The target is 50S ribosomal protein L29 from Bacillaceae.

Target sequence: MIYYLFNEKERVQLEDLLCHELIEVRALLDKAEIVGRSDMSKFRALKEKRELLLCLFYKISNNKEERLDL

Starting nanobody binder, numbered sequentially: QLQLVESGGGLVQAGGSMRLSCAASRNFRYYLVGWHRQAPGKQRELVAKIDRGRTDYADSVKGRFTISRDNTKNTVYLQMNSLKVEDTAVYYCAATHVTTSPEYWGQGTQVTVSS

Predicted complex (target, then binder):
Amino acid sequence: MIYYLFNEKERVQLEDLLCHELIEVRALLDKAEIVGRSDMSKFRALKEKRELLLCLFYKISNNKEERLDL
Amino acid sequence: QLQLVESGGGLVQAGGSMRLSCAASRNFRYYLVGWHRQAPGKQRELVAKIDRGRTDYADSVKGRFTISRDNTKNTVYLQMNSLKVEDTAVYYCAATHVTTSPEYWGQGTQVTVSS
Repeated sequence: MIYYLFNEKERVQLEDLLCHELIEVRALLDKAEIVGRSDMSKFRALKEKRELLLCLFYKISNNKEERLDL
Repeated sequence: QLQLVESGGGLVQAGGSMRLSCAASRNFRYYLVGWHRQAPGKQRELVAKIDRGRTDYADSVKGRFTISRDNTKNTVYLQMNSLKVEDTAVYYCAATHVTTSPEYWGQGTQVTVSS
């Protein structure tokens, strides 16, 4: 297991990048869902990318309200 | 739950300006927020959206409307300039957390543009 230390400025920048990517991937998944099964391999890759981005987001997020289970 | 309240609507003459506000009940830093509008007899349409600082607009309002957010006040604004009678509608704000699917909607605020 490898650990990296981020200062708050670095953490905020990573958070912004992750939020942007999550929005982009959601838009692509919504578009693919409307069109249906045009490319199952690409659709699966997008879903896997979203899961990884979610994992990264939860690791670096520092907002207690955003981490509470509802 | 996230609660959204719109304000700032009303009657304005064509060519005029108006600013709408959408206040959130809690911190919405991780929310994609959009303004939508629905004219009588028409389907609701997206007008503008903002994630953290990136904005996007419907073609019909580009250059006239500006969306912005103030995270310290948990508020998103829609500045509407050069208003046209066609902009008459109920304006709704909606928000979606970047990690989830559900959208949260405000009650709407009426904007009426008279000639």

Every structure and outcome here comes from a model's prediction, and none from an experiment.

The first trial puts leucine in place of the binder's Val98 and valine in place of Thr99, both in CDR3. Binding is expected to decrease sharply relative to the starting design. Originally, Val98 rests against target Cys19 and Ile23, and Thr99 against target Leu54, Phe57 and Tyr58. The variant has no reliable pose to show which mutation disturbs this largely hydrophobic patch, and the start remains the incumbent.

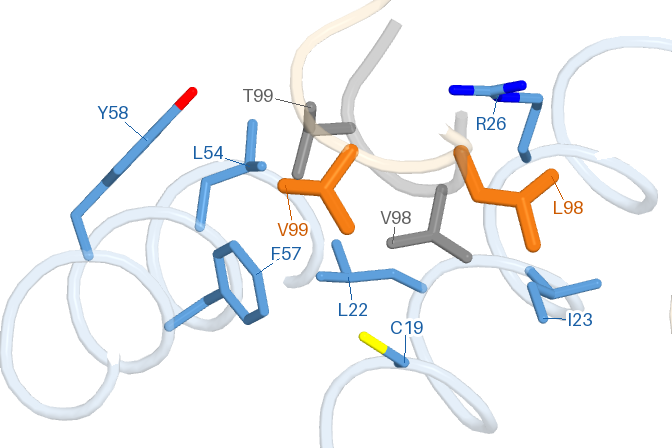
Leucine in place of Val98 and valine in place of Thr99, with old side chains gray, new ones orange, and target residues including Cys19, Ile23 and Phe57 blue. In every panel, a dashed line is a polar contact in that particular model; the text goes by what most predictions agree on, which may be fewer bonds.

The next trial has leucine in place of Arg54 in CDR2 and lysine in place of His97 in CDR3. Predicted affinity shows a large decline from the incumbent. Arg54 normally hydrogen-bonds to target His20, and His97 to target Glu66. Leucine cannot make such a side-chain bond, but the variant's placement is too uncertain to establish a cause.

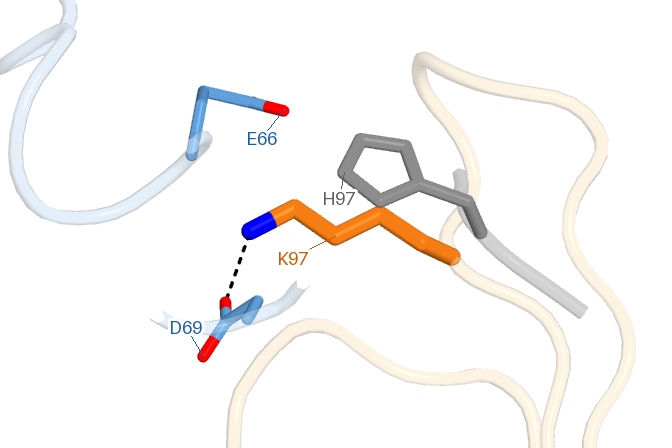
Lysine in place of His97, beside target Glu66 and Asp69.

With serine in place of Thr100 and arginine in place of Pro102, modelled binding goes up. Thr100 makes a backbone hydrogen bond to target Arg26, while Pro102 has no steady partner. Both new CDR3 residues touch target Asp69, the serine through a hydrogen bond. Engaging this acidic loop residue plausibly outweighs the backbone bonds to target Arg26 that binder His97 and Val98 lose. Both mutations carry forward.

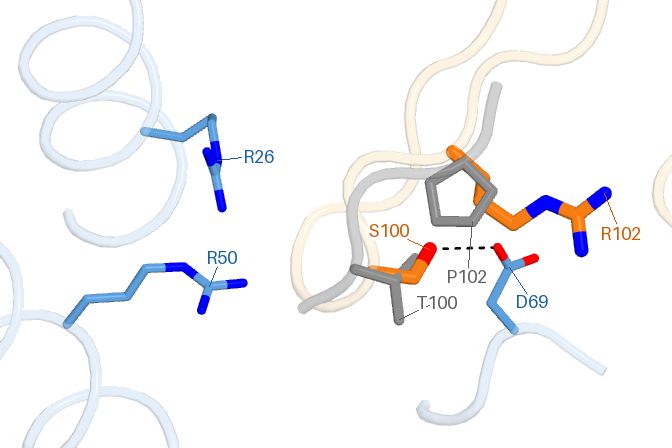
Serine in place of Thr100 and arginine in place of Pro102, with target Arg26, Arg50 and Asp69.

Once lysine stands in place of Arg54 and tryptophan in place of His97, binding is expected to fall far below the incumbent's. His97 now lies along target Leu68 and Asp69, bonded to the backbone of target Arg67. Tryptophan may fit that loop poorly, though no dependable pose emerges to separate the two mutations.

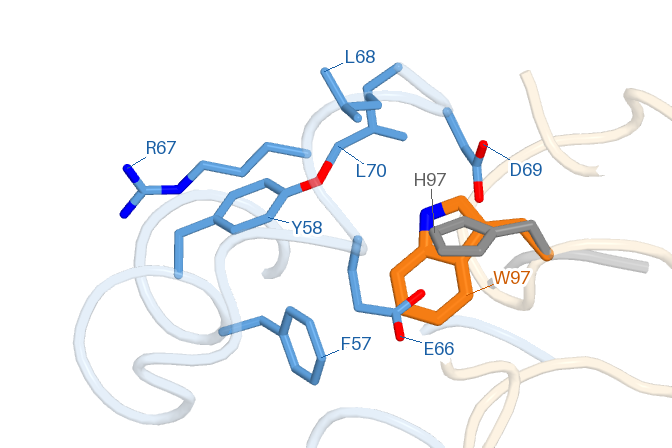
Tryptophan in place of His97, with target Phe57, Tyr58 and Glu66 through Leu70.

Leucine in place of Val98 and valine in place of Thr99 are then tried on the current incumbent. The affinity prediction is a steep decline. Val98 otherwise touches target Ile23, and Thr99 target Leu54 and Phe57. Again the variant cannot be placed with confidence, so the neighbouring CDR3 changes do not rescue this pair.

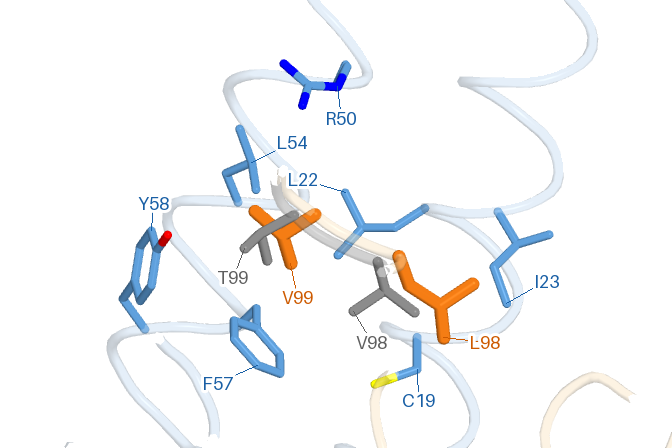
Leucine in place of Val98 and valine in place of Thr99, overlaid on the incumbent's pose near target Ile23, Leu54 and Phe57.

If the binder takes asparagine in place of Tyr30 and tryptophan in place of His97, computed binding drops sharply. Tyr30, in CDR1, hydrogen-bonds to target Glu15 and nestles among target Cys19, Phe57, Glu66 and Arg67. Asparagine probably cannot fill that space, but the pose is unresolved and His97 changes too.

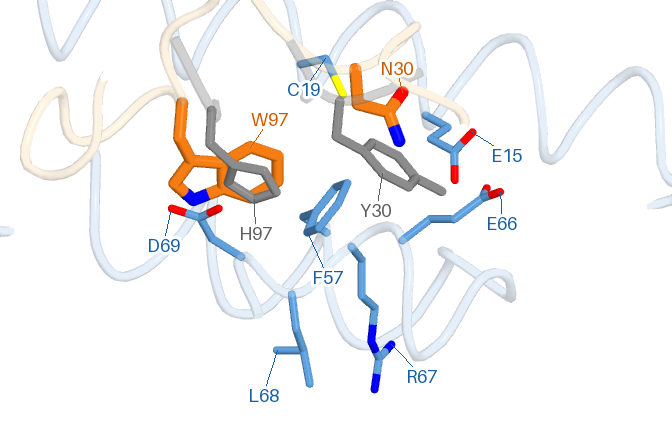
Asparagine in place of Tyr30 and tryptophan in place of His97, overlaid on the incumbent's pose near target Glu15, Phe57 and Leu68.

With arginine in place of Asp51 and aspartate in place of Ser101, binding is expected to increase over the incumbent. In CDR2, position 51 trades a hydrogen bond to target His20 for a salt bridge to target Glu24, and touches target Ala27 as well as Ile23. In CDR3, Ser101's hydrogen bond to target Arg26 becomes salt bridges to target Arg26 and Arg50. Each new charge meets its opposite, a likely source of the gain, and both are kept.

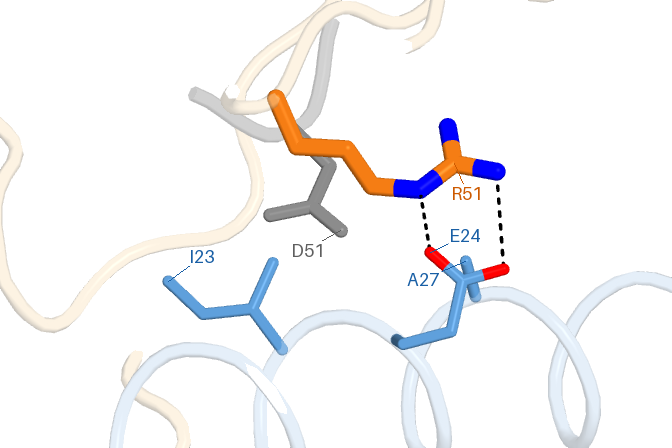
Arginine in place of Asp51, with the old binder overlaid on the new pose beside target Ile23, Glu24 and Ala27.

For tryptophan in place of Leu32 and tyrosine in place of His97, predicted affinity declines heavily. Leu32 in CDR1 meets the target helix at Ile23, Arg26 and Ala27, while His97 holds the target loop at Glu66 and Asp69. Larger rings could crowd either site, although there is no trustworthy pose to confirm it.

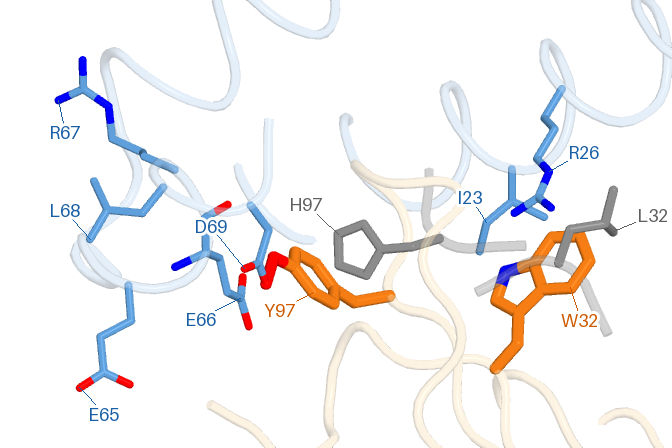
Tryptophan in place of Leu32 and tyrosine in place of His97, with target Ile23, Arg26 and Glu65 through Asp69.

If aspartate goes in place of Tyr30 and tyrosine in place of Arg54, modelled binding goes far down. The mutations remove Tyr30's ring from target Cys19 and Phe57, along with the charge that pairs Arg54 with target Glu24. Aspartate might also repel target Glu15 and Glu66, but the variant's position is uncertain.

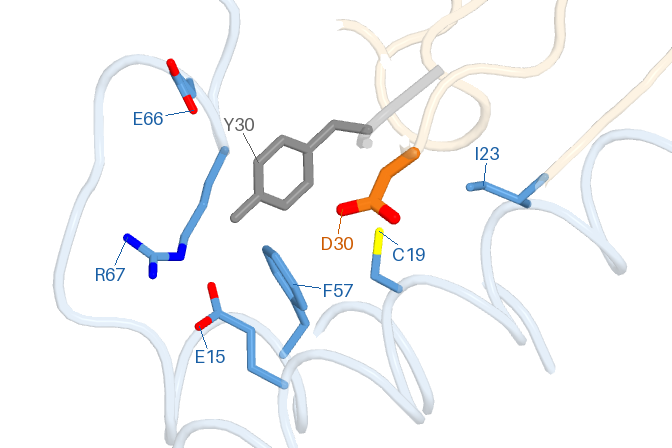
Aspartate in place of Tyr30, overlaid on the incumbent's pose near target Glu15, Cys19, Phe57 and Glu66.

Given glycine in place of Arg29 and leucine in place of Arg52, binding is expected to decrease greatly. Arg29 in CDR1 only grazes the target, and glycine makes no lasting contact. Arg52 in CDR2 forms a salt bridge with target Asp16 and contacts target His20, whereas leucine merely leans on that aspartate. The lost charge pairing is a plausible cause, though glycine may also loosen CDR1.

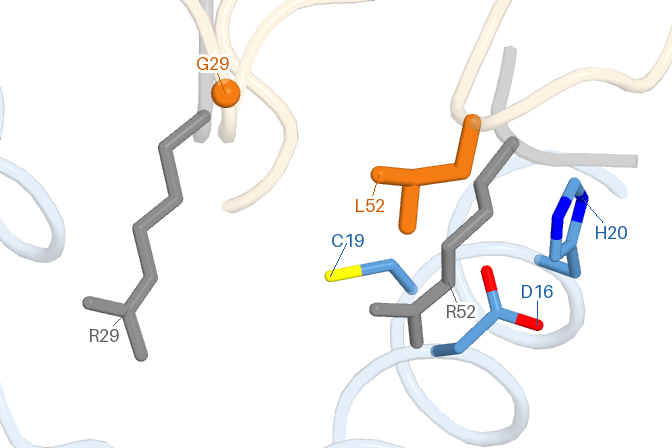
Glycine in place of Arg29 and leucine in place of Arg52, with the old binder overlaid on the new pose near target Asp16, Cys19 and His20.

The next trial sets leucine in place of Arg51 and valine in place of Thr99. Predicted affinity improves over the incumbent. Leu51 gives up the salt bridge to target Glu24 and settles against target Cys19, His20 and Ile23, a helical surface that appears to suit a nonpolar side chain. Val99 loses a hydrogen bond to the backbone of target Arg67 but still touches target Leu54 and Phe57. Both carry forward. Valine's acceptability here casts suspicion on Leu98 in the earlier pairings.

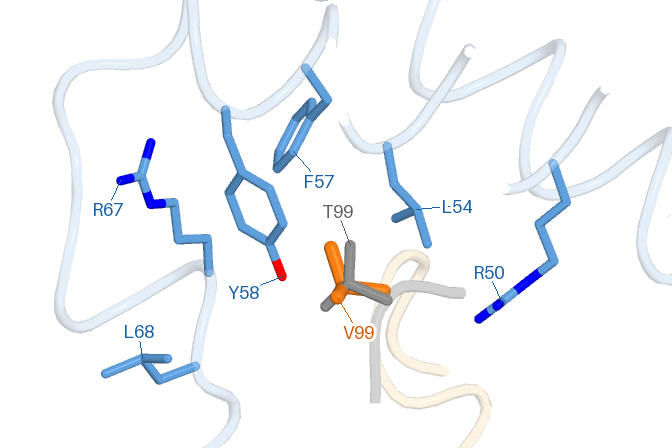
Valine in place of Thr99, with target Arg50, Leu54, Phe57 and Arg67.

With phenylalanine in place of Val99 and tyrosine in place of Ser100, computed binding falls steeply. Phe99 adds target Leu22 and Tyr58 to valine's partners. Tyr100 reaches target Tyr58 and Leu70 but abandons serine's bond to target Asp69, which binder Tyr31 and His97 also release. The added bulk may cost more at that aspartate than it earns elsewhere.

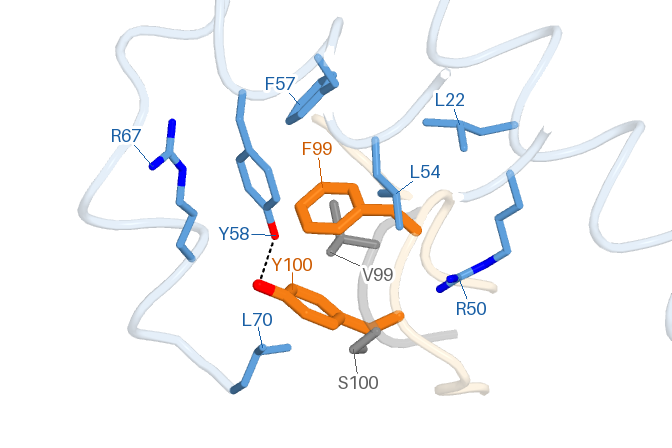
Phenylalanine in place of Val99 and tyrosine in place of Ser100, with target Leu22, Phe57, Tyr58 and Leu70.

Once glycine is in place of Arg29 and asparagine in place of Tyr30, binding is expected to be much weaker than the incumbent's. Glycine forfeits the salt bridge that Arg29 now makes to target Glu66. Asn30 touches only target Cys19 and Glu66, losing tyrosine's hydrogen bonds to target Glu15 and Asn63 and its contact with target Phe57. The shorter side chains seem unable to span the target's helices and loop.

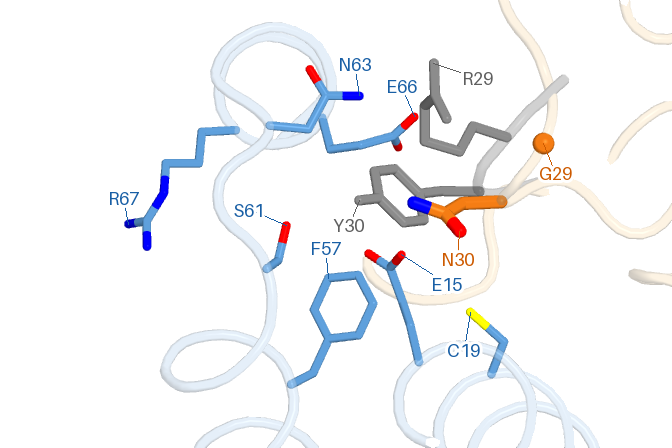
Glycine in place of Arg29 and asparagine in place of Tyr30, with target Glu15, Phe57, Asn63 and Glu66.

For serine in place of Arg54 and threonine in place of Val99, the affinity prediction is an improvement. Arg54 simply rests on target His20, while serine also hydrogen-bonds to it. Thr99 keeps valine's contacts and adds target Tyr58. Small hydroxyl side chains appear to fit both sites, even as binder Asp101 loses its salt bridges. The pair enters the incumbent with the credit undivided.

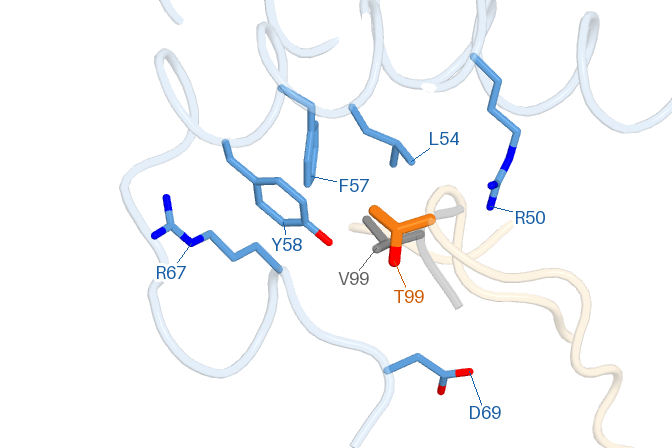
Threonine in place of Val99, with target Arg50, Leu54, Phe57 and Tyr58.

If threonine is put in place of Tyr30 and leucine in place of Tyr31, predicted binding goes down sharply. Thr30 still touches target Cys19 and Phe57 and bonds to target Glu66, but the hydrogen bonds to target Glu15 and Asn63 vanish. Leu31 offers nothing for Tyr31's bond to target Asp69. The long reach of these CDR1 hydroxyls probably matters.

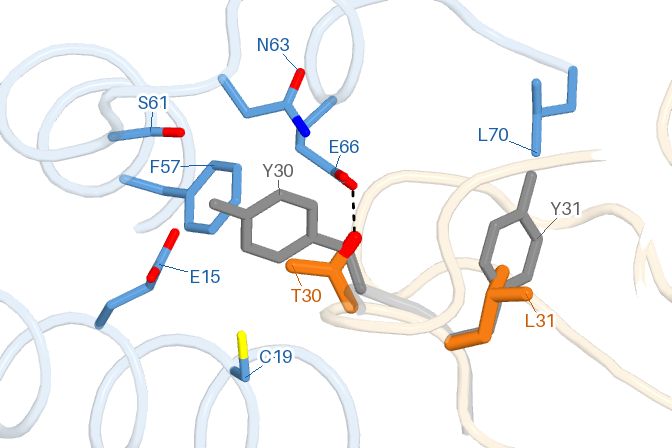
Threonine in place of Tyr30 and leucine in place of Tyr31, with target Glu15, Cys19, Phe57 and Glu66.

With threonine in place of Leu51 and tyrosine in place of Ser54, binding is expected to decrease greatly. Thr51 retains target Ile23 but leaves target Cys19 and His20, and Tyr54 touches that histidine without serine's hydrogen bond. A looser CDR2 grip on the helix may explain the loss, which comes despite the return of binder Asp101's salt bridges.

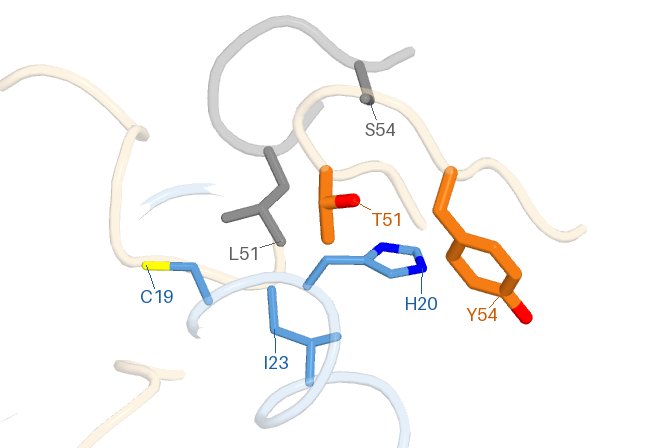
Threonine in place of Leu51 and tyrosine in place of Ser54, with target Cys19, His20 and Ile23.

Histidine in place of Asn27 and tyrosine in place of Val98 bring a large decline in predicted affinity. Asn27 in CDR1 touches target Glu66, and Val98 sits among target Cys19, Leu22, Ile23 and Phe57. No convincing pose results. As with leucine, position 98 may lack room for a larger side chain, though neither mutation is tested alone.

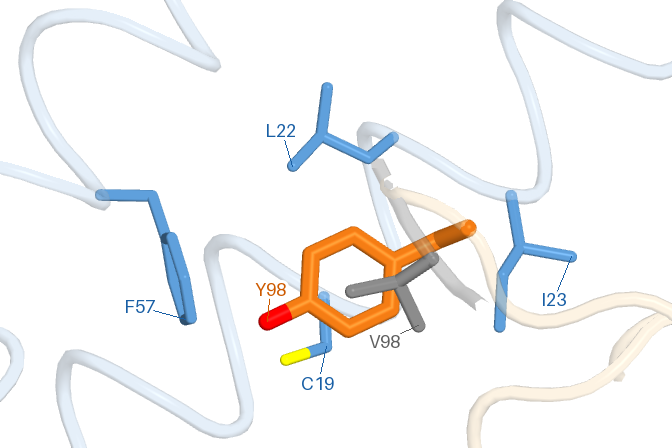
Tyrosine in place of Val98, with target Cys19, Leu22, Ile23 and Phe57.

If the binder has lysine in place of Arg52 and tyrosine in place of Arg102, modelled binding drops far below the incumbent's. Lys52 preserves the salt bridges to target Glu15 and Asp16 but loses target His20. Arg102 only brushes target Asp69, and tyrosine finds no stable partner. Some CDR1 contacts also slip, yet these modest changes do not fully explain so large a fall.

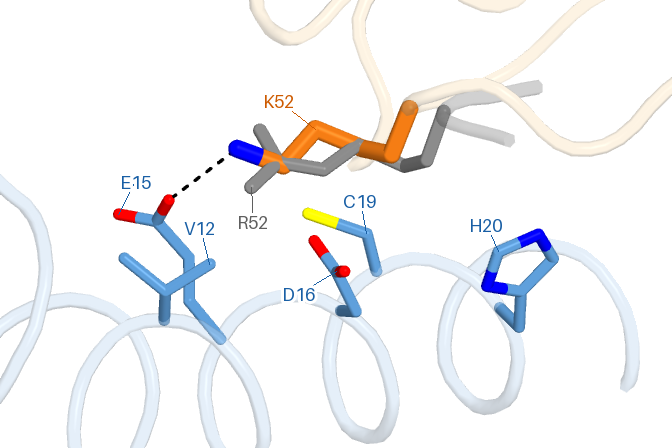
Lysine in place of Arg52, with target Glu15, Asp16, Cys19 and His20.

The best design overall is the incumbent from the fourteenth trial: QLQLVESGGGLVQAGGSMRLSCAASRNFRYYLVGWHRQAPGKQRELVAKILRGSTDYADSVKGRFTISRDNTKNTVYLQMNSLKVEDTAVYYCAATHVTSDREYWGQGTQVTVSS

It differs from the start by Leu51, Ser54, Ser100, Asp101 and Arg102, and is predicted to bind far better, with a confidently modelled interface.

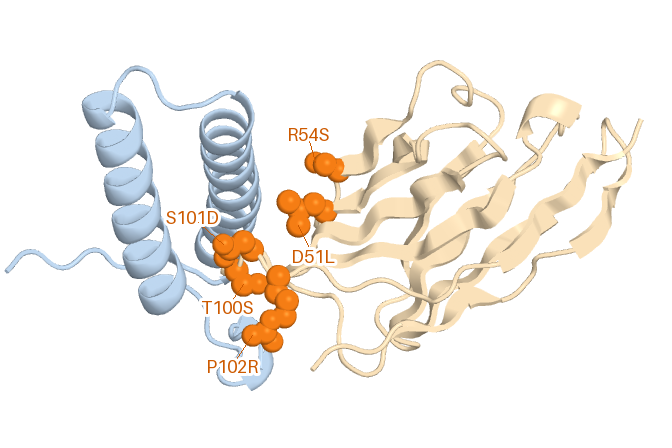
The whole final complex, with the target pale blue, the binder pale orange and side chains that differ from the start as orange spheres.

The predictions favor a binder that covers the target's hydrophobic helical patch and meets the surrounding acidic residues with polar partners. On the patch, they favor nonpolar Leu51 against target Cys19, His20 and Ile23, with compact Val98 and Thr99 beside target Phe57. Around it, they favor aromatic Tyr30 reaching target Glu15 and Asn63, arginine at 52 paired with target Glu15 and Asp16, and a small hydroxyl at 54 for target His20. Binder Tyr31, His97 and Ser100 supply hydrogen bonds along the target's Glu66 to Asp69 stretch.

They disfavor enlarging binder positions 32 and 98, placing aromatic rings at 54, 99 or 100, shortening Tyr30, and replacing Arg52 or His97. Because every trial changes two residues, these preferences are inferred from pairs, and are best supported at binder positions 30, 52, 97 and 98, where different replacements all accompany large predicted losses.